The target is the protein component of ribonuclease P from Alphaproteobacteria.

Target sequence: MPARPPRLKQRREFQRVAAKGQRAARPGLVLQALPAPGQPLRVGFTTTKKLGNAVTRNRARRRLREAARLLLGDGRTAGFNLVLIGRDATATRDFETLLGDLRGALRQAGVSPAQRVAEPVR

Starting binder sequence: QDFKEYKNLTAESARKELRKYRNILRSLDFEGDEEAKEIIEDAFDDIEDTAFDYIMMPDDDPEKEDIKEDFVEAIKEFKKLVKAFRESLKRR

Backbone model:
């Protein structure tokens, strides 16, 4: 089961990623990605101010967390601070399409798995 | 009166609430019920995400009340799920 990626927790980290990171916009989300060489992957989640009501905004965050867990939760991605930003469509978009949006945004921003160290096959 | 107890929410008290609910999550013994664990941990993630949004927003931002609503809603959902889980344990 994929793990939840480690989180950005401080305001200055979100601000740094917003100011200096690569931006990749998709219909289902906006990705901001800042290289952090030698550091683990860390991910933050937020929404735009205009997104619906509290239930809708929380649903958008939840869907982004699940997408990130599925695509980034295997521990093979490192060296980035990421912020995923919910948009109008995030709460209602077909989930497989939302995964595709995140996958495409990650590719566009140059976020790729670190080269895997060979592991024993059993 | 859940909304009344959050009328004076601040960045400091939001951090305190986040710690409170993190400790509650840590105290739960899911007894191998992986589905309940995933549901409740995801609900806690809502609290964490909305707390960070609230804490990061300047106090004079006119939209800070909207983020506060998100935080309060996330807490309500988490508490409901934890209560239901604890009640399910009493029936065992």
């Amino acid at each position: 089961m994929p793990a939840r990626p480690p989180r950005l927790k401080q305001r200055r980290e979100f601000q740094r990623v917003a100011a200096k990171g690569q931006r990749a916009a998709r219909p289902g989300l906006v990705l901001q990605a800042l290289p952090a060489p030698g550091q683990p992957l860390r991910v933050g989640f937020t929404t735009t101010k205009k997104l619906g009501n509290a239930v809708t905004r929380n649903r958008a965050r939840r869907r982004l967390r699940e997408a990130a867990r599925l695509l980034l939760g295997d521990g093979r991605t490192a060296g980035f601070n990421l912020v995923l930003i919910g948009r109008d469509a995030t709460a209602t978009r077909d989930f497989e399409t939302l995964l595709g949006d995140l996958r495409g945004a990650l590719r566009q921003a140059g976020v790729s798995p670190a080269q895997r160290v060979a592991e024993p096959v059993r | 009166q859940d909304f009344k107890e959050y009328k004076n929410l601040t960045a400091e008290s939001a951090r305190k609430e986040l710690r409170k609910y993190r400790n509650i999550l840590r105290s739960l013994d899911f007894e191998g019920d992986e589905e309940a664990k995933e549901i409740i941990e995801d609900a806690f993630d809502d609290i964490e995400d909305t707390a960070f949004d609230y804490i990061m927003m300047p106090d004079d931002d006119p939209e800070k009340e909207d983020i506060k609503e998100d935080f309060v809603e996330a807490i309500k959902e988490f508490k409901k799920l934890v209560k239901a889980f604890r009640e399910s344990l009493k029936r065992r």

Every structure and outcome here is computed by a prediction model, and none has been measured.

The first trial makes the change F52M in the starting binder, our initial reference. Phe52, in helix 2, rests against the target's Lys9. Judged against the reference, F52M confers essentially no change in predicted binding. The variant cannot be placed on the target with confidence, so we cannot say what the methionine touches. The reference stands.

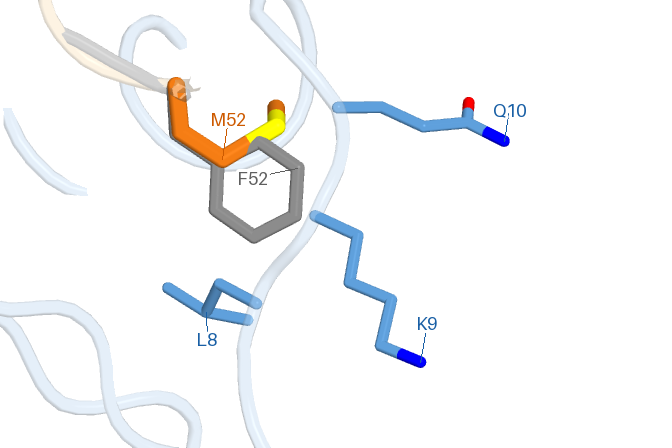
F52M laid onto the earlier design's pose near target Leu8, Lys9 and Gln10, with the old side chain gray, the new one orange and target residues blue. In every panel, a dashed line is a polar contact in that particular model; a bond that most other predictions lack is treated as absent in the text.

Trial 2 is E48D/E69R/A74S. Binder Glu48, in helix 2, grazes target Lys9; in helix 3, Glu69 brushes target Ala54 and Arg57, and Ala74 brushes Asn58. The variant's predicted grip neither tightens nor loosens appreciably. Its position on the target is uncertain, though all three original contacts are so light that there may be little to lose. None of the changes is kept.

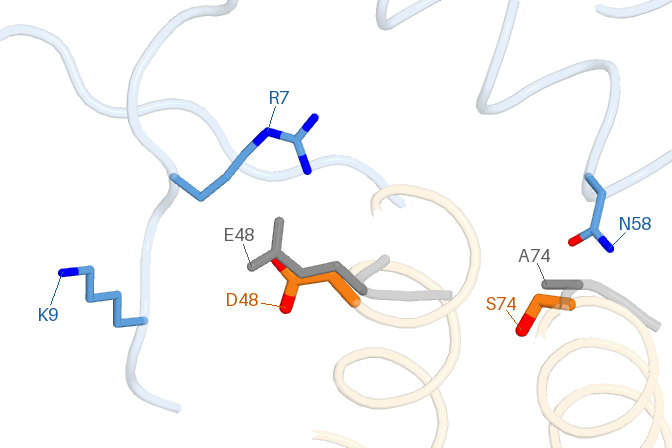
E48D and A74S, with target Arg7, Lys9 and Asn58.

Trial 3 is D53N/E63K. Binder Asp53, in helix 2, forms a salt bridge with target Arg61, and Glu63, in helix 3, lies against target Lys49. The predicted effect on binding is strongly favorable, and this variant becomes the reference.

Asn53 hydrogen-bonds to the backbone of target Phe45 and packs against Thr46, both in a strand, while Lys63 makes no lasting contact. Binder Asp46 also engages target Asn58, Arg61 and Arg65, as Asp70 lets go of Ala54 and Asn58. An amide can donate a hydrogen bond as well as accept one, which may suit a strand better than a carboxylate does. Still, this trial cannot separate the two changes.

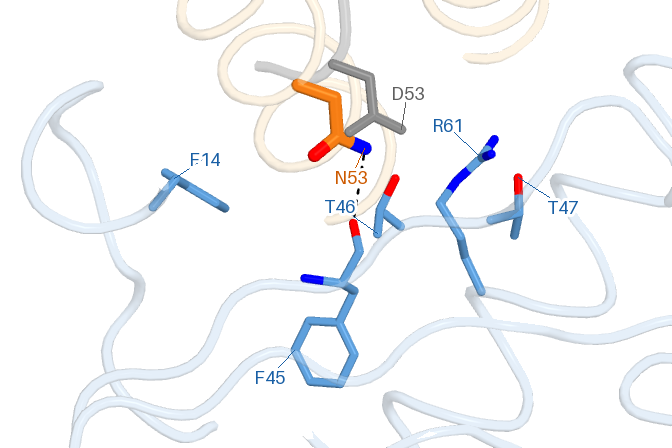
D53N, with target Phe45, Thr46 and Arg61.

Trial 4 is E48R, at a binder glutamate that now only skims target Arg4 and Arg7. Compared with the reference, E48R confers diminished predicted binding. The new arginine lies against target Arg7, bringing two positive charges together, and repulsion is the likely cost. Binder Glu41 gains a salt bridge to target Arg4, while Asp45 stops packing there. We keep Glu48.

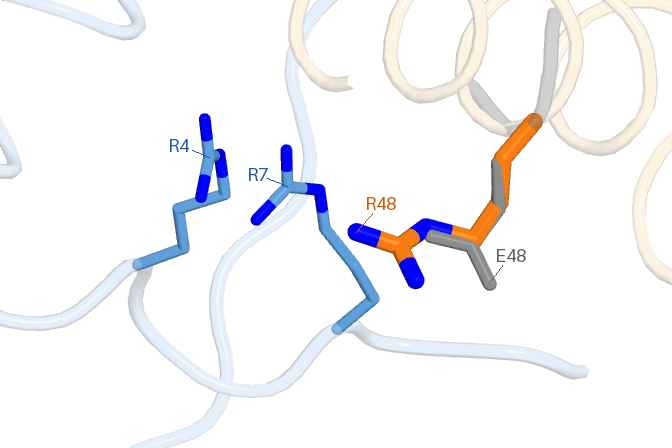
E48R, with target Arg4 and Arg7.

Trial 5 is D49G/F52Y/M57Y. Binder Asp49, in helix 2, pairs with target Arg7 and Arg65 and touches Phe45. Phe52 sits against target Lys9 and Phe14, and Met57, in the loop after helix 2, makes a backbone hydrogen bond with target Arg11. The modelled grip loosens sharply, and the variant is dropped. No reliable pose emerges. Glycine removes a doubly paired charge and tends to destabilize helices, but either tyrosine could also contribute.

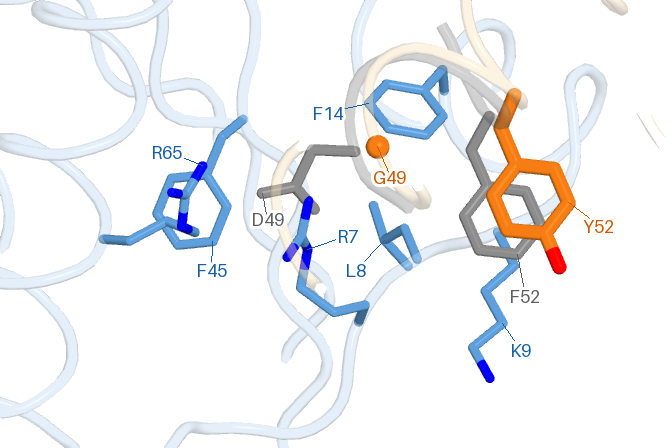
D49G and F52Y, with target Arg7, Lys9, Phe14, Phe45 and Arg65.

Trial 6 is D70Y. Binder Asp70, in helix 3, nestles against target Arg57 and Arg61 and forms salt bridges with both. The computed effect is strongly unfavorable. Tyr70 reaches the backbone of target Lys49 with a hydrogen bond, but both salt bridges vanish, and binder Asp45, Asp46 and Asp49 each lose a contact. A bulky neutral ring is probably a poor replacement for a small acid between two arginines. Asp70 stays.

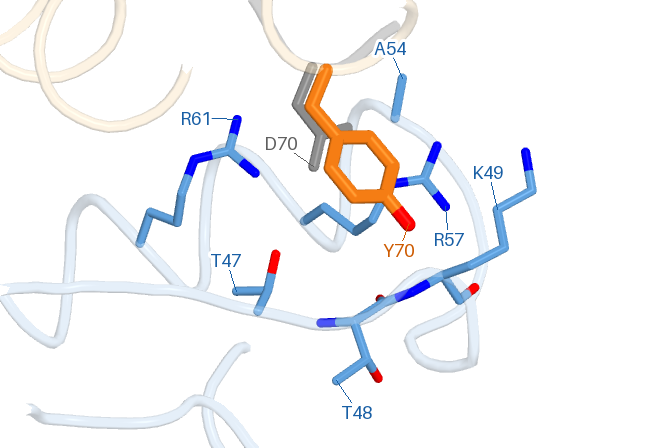
D70Y, with target Lys49, Arg57 and Arg61.

Trial 7 is I67R, at a helix 3 position where the binder's isoleucine has no consistent contact with the target. Relative to the reference, I67R confers improved predicted binding, and it is carried forward.

Arg67 hydrogen-bonds to both the backbone and the side chain of target Thr47. Elsewhere, binder Arg15 bonds to the backbone of target Lys9, and Met56 and Met57 settle against target Thr46 and Lys49, although Glu73 leaves target Ala54. Notice that Arg67 comes close to the like charge of target Arg57. The hydrogen bonds that its long side chain can reach apparently outweigh that repulsion.

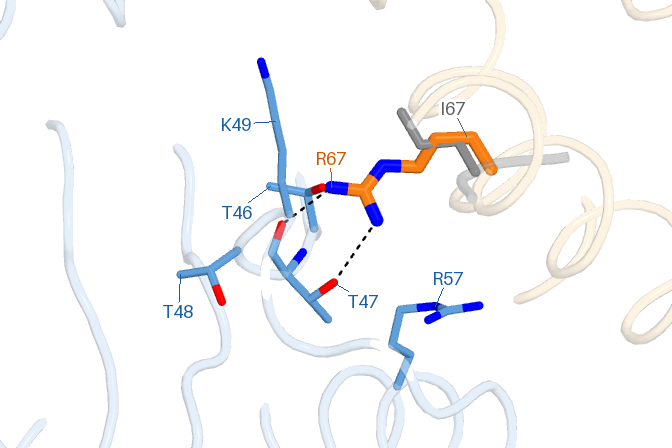
I67R, with target Thr46, Thr47 and Arg57.

Trial 8 is D49N/D59W/D70E. Binder Asp49 still pairs with target Arg7 and Arg65, Asp70 pairs with Arg57 and Arg61, and Asp59, in the loop, just reaches Arg11. The predicted grip loosens greatly, so the reference is unchanged. There is no trustworthy pose to inspect. Neutralizing position 49 is one plausible cause, but the longer acid at 70 and the large tryptophan cannot be excluded.

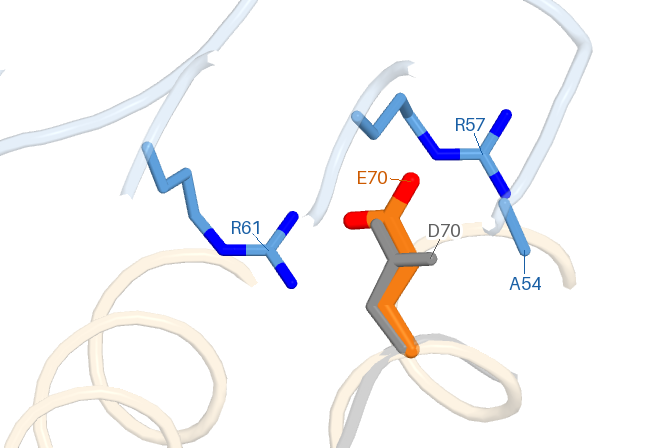
D70E laid onto the earlier design's pose, with target Ala54, Arg57 and Arg61.

Trial 9 is D45E/K63E. Binder Asp45, in helix 2, packs and pairs with target Arg4, while Lys63 now rests on target Lys49. The predicted effect is about null, and neither change is adopted. Glu45 keeps Arg4 and adds a salt bridge to target Arg7. Glu63 touches target Lys49 and Lys50 and hydrogen-bonds to the Lys50 backbone. These added contacts bring no evident gain, a reminder that a busier interface need not be a better one.

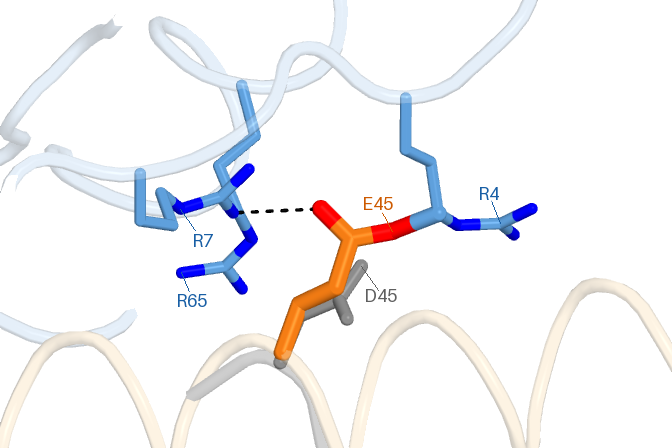
D45E, with target Arg4, Arg7 and Arg65.

Trial 10 is T50W/M56F/D61Q. In helix 2, binder Thr50 touches target Arg61, and Met56 lies on target Phe14 and Thr46. Binder Asp61, in the loop, forms a salt bridge with target Lys49. Set beside the reference, the three changes confer greatly diminished predicted binding and are discarded. The model finds no convincing placement. Two large rings may crowd the interface, and glutamine removes a charge, but we cannot apportion the loss.

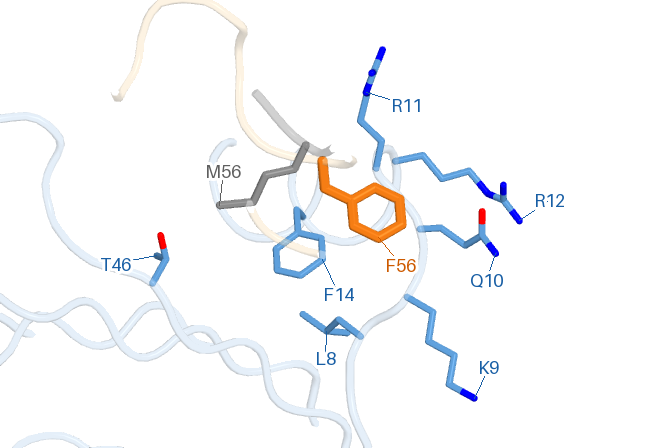
M56F laid onto the earlier design's pose, with target Arg11, Phe14 and Thr46.

Trial 11 is D45E/M56I. Here binder Asp45 is paired with target Arg4, and Met56 contacts target Phe14 and Thr46. The computed grip loosens a great deal, and the reference stands.

Glu45 touches target Arg4 and Arg65, but its salt bridge moves to Arg7. Ile56 keeps target Phe14 and trades Thr46 for Arg11, with which it also makes a backbone hydrogen bond. Binder Arg15 and Met57 lose their holds on target Lys9 and Lys49. These shifts do not clearly explain so large a loss, and neither change can be blamed alone.

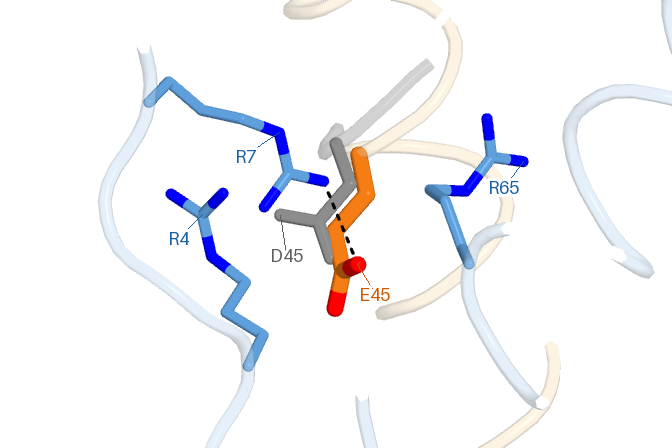
D45E, with target Arg4, Arg7 and Arg65.

Trial 12 is N53V. Binder Asn53 hydrogen-bonds to the backbone of target Phe45 and to Thr46, against which it also packs. The predicted effect is strongly unfavorable. Val53 still touches Thr46, but its hydrocarbon side chain can make neither hydrogen bond, and the contacts that binder Arg15, Met56 and Met57 gained in trial 7 disappear. This single change suggests that the strand needs a polar partner here. Asn53 is retained.

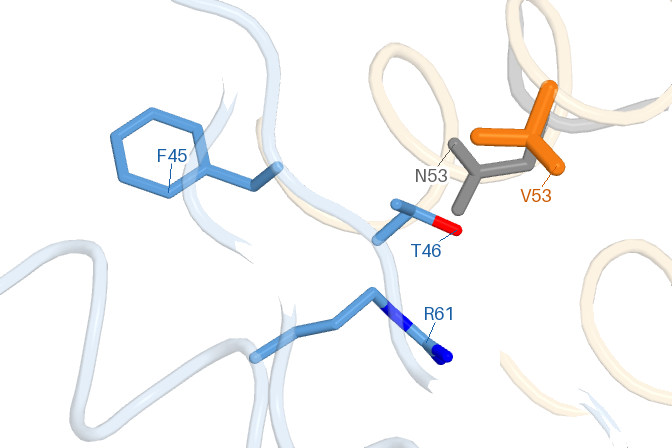
N53V, with target Phe45, Thr46 and Arg61.

Trial 13 is M56I/P58D. Binder Met56 lies on target Phe14 and Thr46, while Pro58, in the loop, has no persistent contact. Judged against the reference, the pair confers no real change in predicted binding and is not kept. Ile56 packs against target Arg11 and Phe14, and Asp58 forms a salt bridge with Arg11. Isoleucine can therefore be accommodated at 56, at least in this company, and the extra charge pair yields no net advantage.

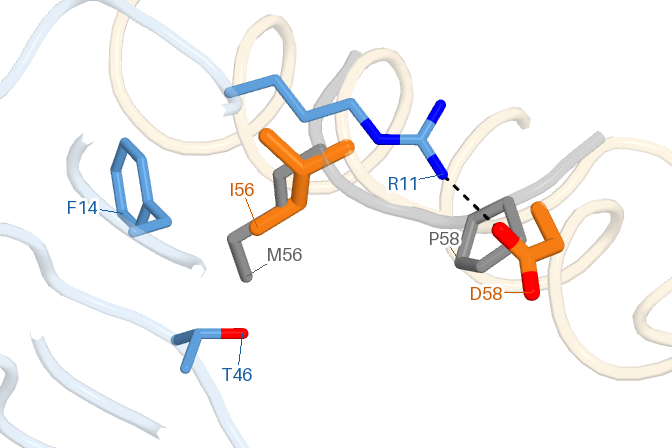
M56I and P58D, with target Arg11, Phe14 and Thr46.

Trial 14 is D42S. Binder Asp42, in helix 2, forms salt bridges with target Arg62 and Arg65. The modelled grip loosens. Ser42 scarcely reaches Arg65, and binder Asp46 loses its hydrogen bond to target Asn58. New contacts from binder Arg15 to target Gln10 and from Phe52 to Arg7 do not make up the difference. The arginines probably need a negative charge opposite them here, and Asp42 remains.

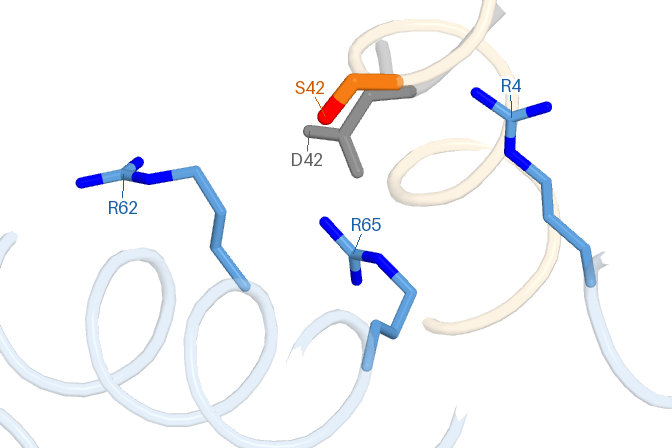
D42S, with target Arg4, Arg62 and Arg65.

Trial 15 is N53Y, again at the binder asparagine that bonds to target Phe45 and Thr46. The predicted effect is unfavorable, and the asparagine stays. Tyr53 preserves a hydrogen bond to the Phe45 backbone and packs against target Phe14, but it gives up Thr46. Binder Asp49 also loses target Phe45 and Arg65, while Glu73 gains Ala54 and Val55. Keeping one hydrogen bond may be why tyrosine costs less than valine, though its bulk seems to disturb its neighbors.

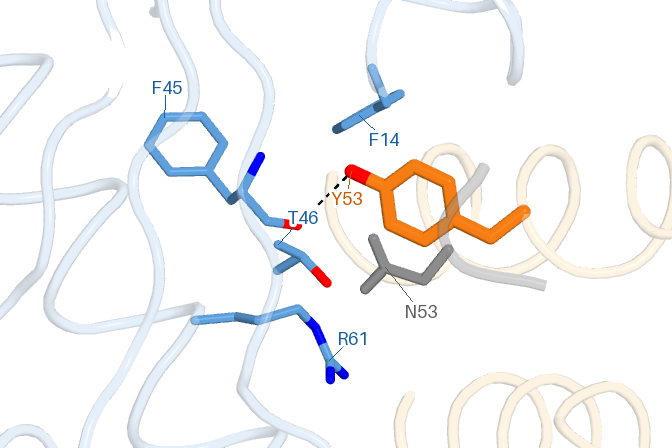
N53Y, with target Phe14, Phe45 and Thr46.

Trial 16 is F52M/M56I/K63E. Binder Phe52 rests on target Lys9 and Phe14, Met56 on Phe14 and Thr46, and Lys63 on Lys49. Compared with the reference, this combination confers improved predicted binding, and it becomes the new reference.

Met52 keeps both of the phenylalanine's partners, Ile56 packs against target Arg11 and Phe14, and Glu63, the starting residue restored, touches target Lys49 and bonds to the Lys50 backbone. Binder Glu48 gains a salt bridge to target Lys9, although binder Arg22 also approaches that positive charge. The new hydrophobic pair may fit better around Phe14, and an acid should suit the lysine loop. Each change has appeared earlier without a gain, so the credit belongs to the combination.

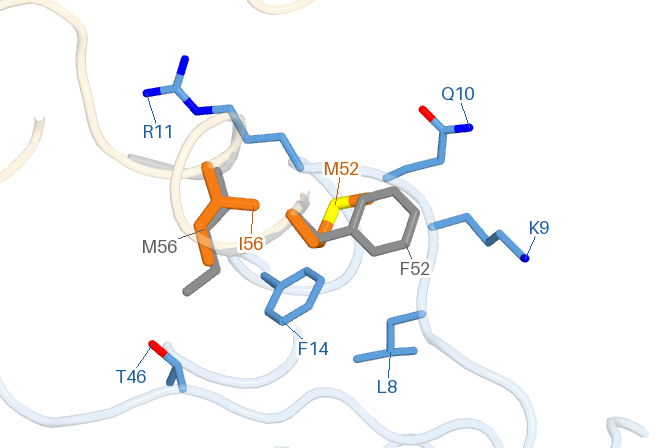
F52M and M56I, with target Lys9, Arg11, Phe14 and Thr46.

Trial 17 is D46S. Binder Asp46, in helix 2, hydrogen-bonds to target Asn58 and forms salt bridges with Arg61 and Arg65. The predicted grip neither tightens nor loosens noticeably, and the reference stands. Ser46 only brushes Asn58 and Arg65, while binder Asn53 picks up a hydrogen bond to target Arg61. The lost contacts would suggest a penalty, but perhaps binder Asp42, Asp49 and Asp70 already serve those arginines well enough.

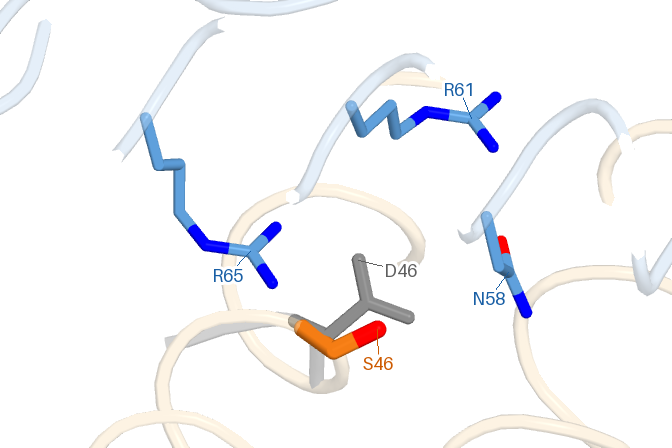
D46S, with target Asn58, Arg61 and Arg65.

Trial 18 is D49Q. Binder Asp49 links target Arg7 and Arg65 through salt bridges and lies against Phe45. The computed effect is strongly unfavorable, so Asp49 is kept. Gln49 hydrogen-bonds to Arg7 and the Phe45 backbone, but neither salt bridge survives, and contacts shift across the interface. The missing charge is the likely cause, which agrees with the large predicted losses for the variants carrying glycine or asparagine here.

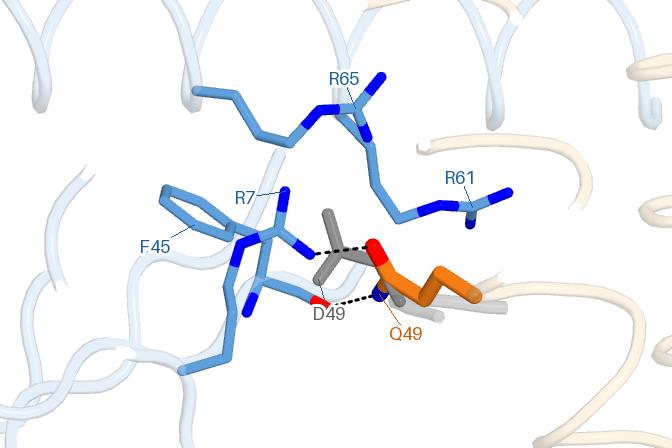
D49Q, with target Arg7, Phe45 and Arg65.

Trial 19 is D45E/I55V/P58D. Binder Asp45 pairs with target Arg4 and Arg7, while Ile55, in helix 2, and Pro58 each graze target Arg11. Against the reference, these changes confer no clear change in predicted binding and are not adopted. Glu45 keeps both salt bridges, Val55 remains marginal, and Asp58 pairs with Arg11. Binder Glu48 loses its salt bridge to target Lys9, and Met57 leaves target Lys49, so gains and losses may roughly cancel.

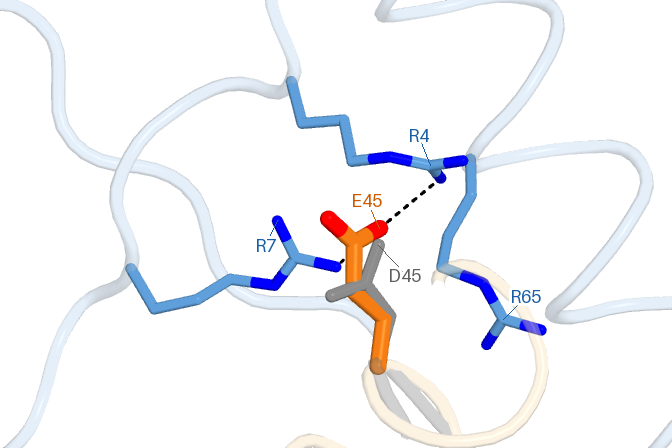
D45E, with target Arg4, Arg7 and Arg65.

The best design overall is the variant from trial 16, which differs from the start by F52M/D53N/M56I/I67R. It is predicted to bind far better than the starting binder, and its interface is modelled with confidence.

Final binder sequence: QDFKEYKNLTAESARKELRKYRNILRSLDFEGDEEAKEIIEDAFDDIEDTAMNYIIMPDDDPEKEDRKEDFVEAIKEFKKLVKAFRESLKRR

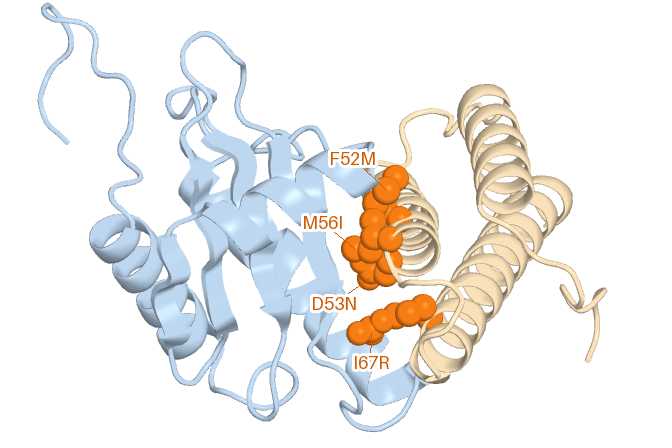
The whole final complex, with the target pale blue, the binder pale orange and the side chains that differ from the start shown as orange spheres.

The predictions favor a binder that lays acidic side chains from helices 2 and 3 against this target's many arginines. The best-supported are binder Asp49, between target Arg7 and Arg65, Asp70, between Arg57 and Arg61, and Asp42, facing Arg65. Not every acid matters equally, since position 46 tolerates serine and an added salt bridge from position 58 brings no net gain in the combinations tried.

They also favor hydrogen bonds to the target's strand, with a compact amide at binder position 53 for Phe45 and Thr46, and a long donor, arginine, at 67 for Thr47. Hydrophobic Met52 and Ile56 cover target Phe14 and Glu63 meets the Lys49 and Lys50 loop, although these three are supported only as a set.

The predictions argue against neutral residues at binder positions 42 and 49, tyrosine at 70, valine or tyrosine at 53, and a positive charge at 48 beside target Arg7. A positive side chain can earn a place on this basic surface, but apparently only where it finds hydrogen bonds that repay the repulsion.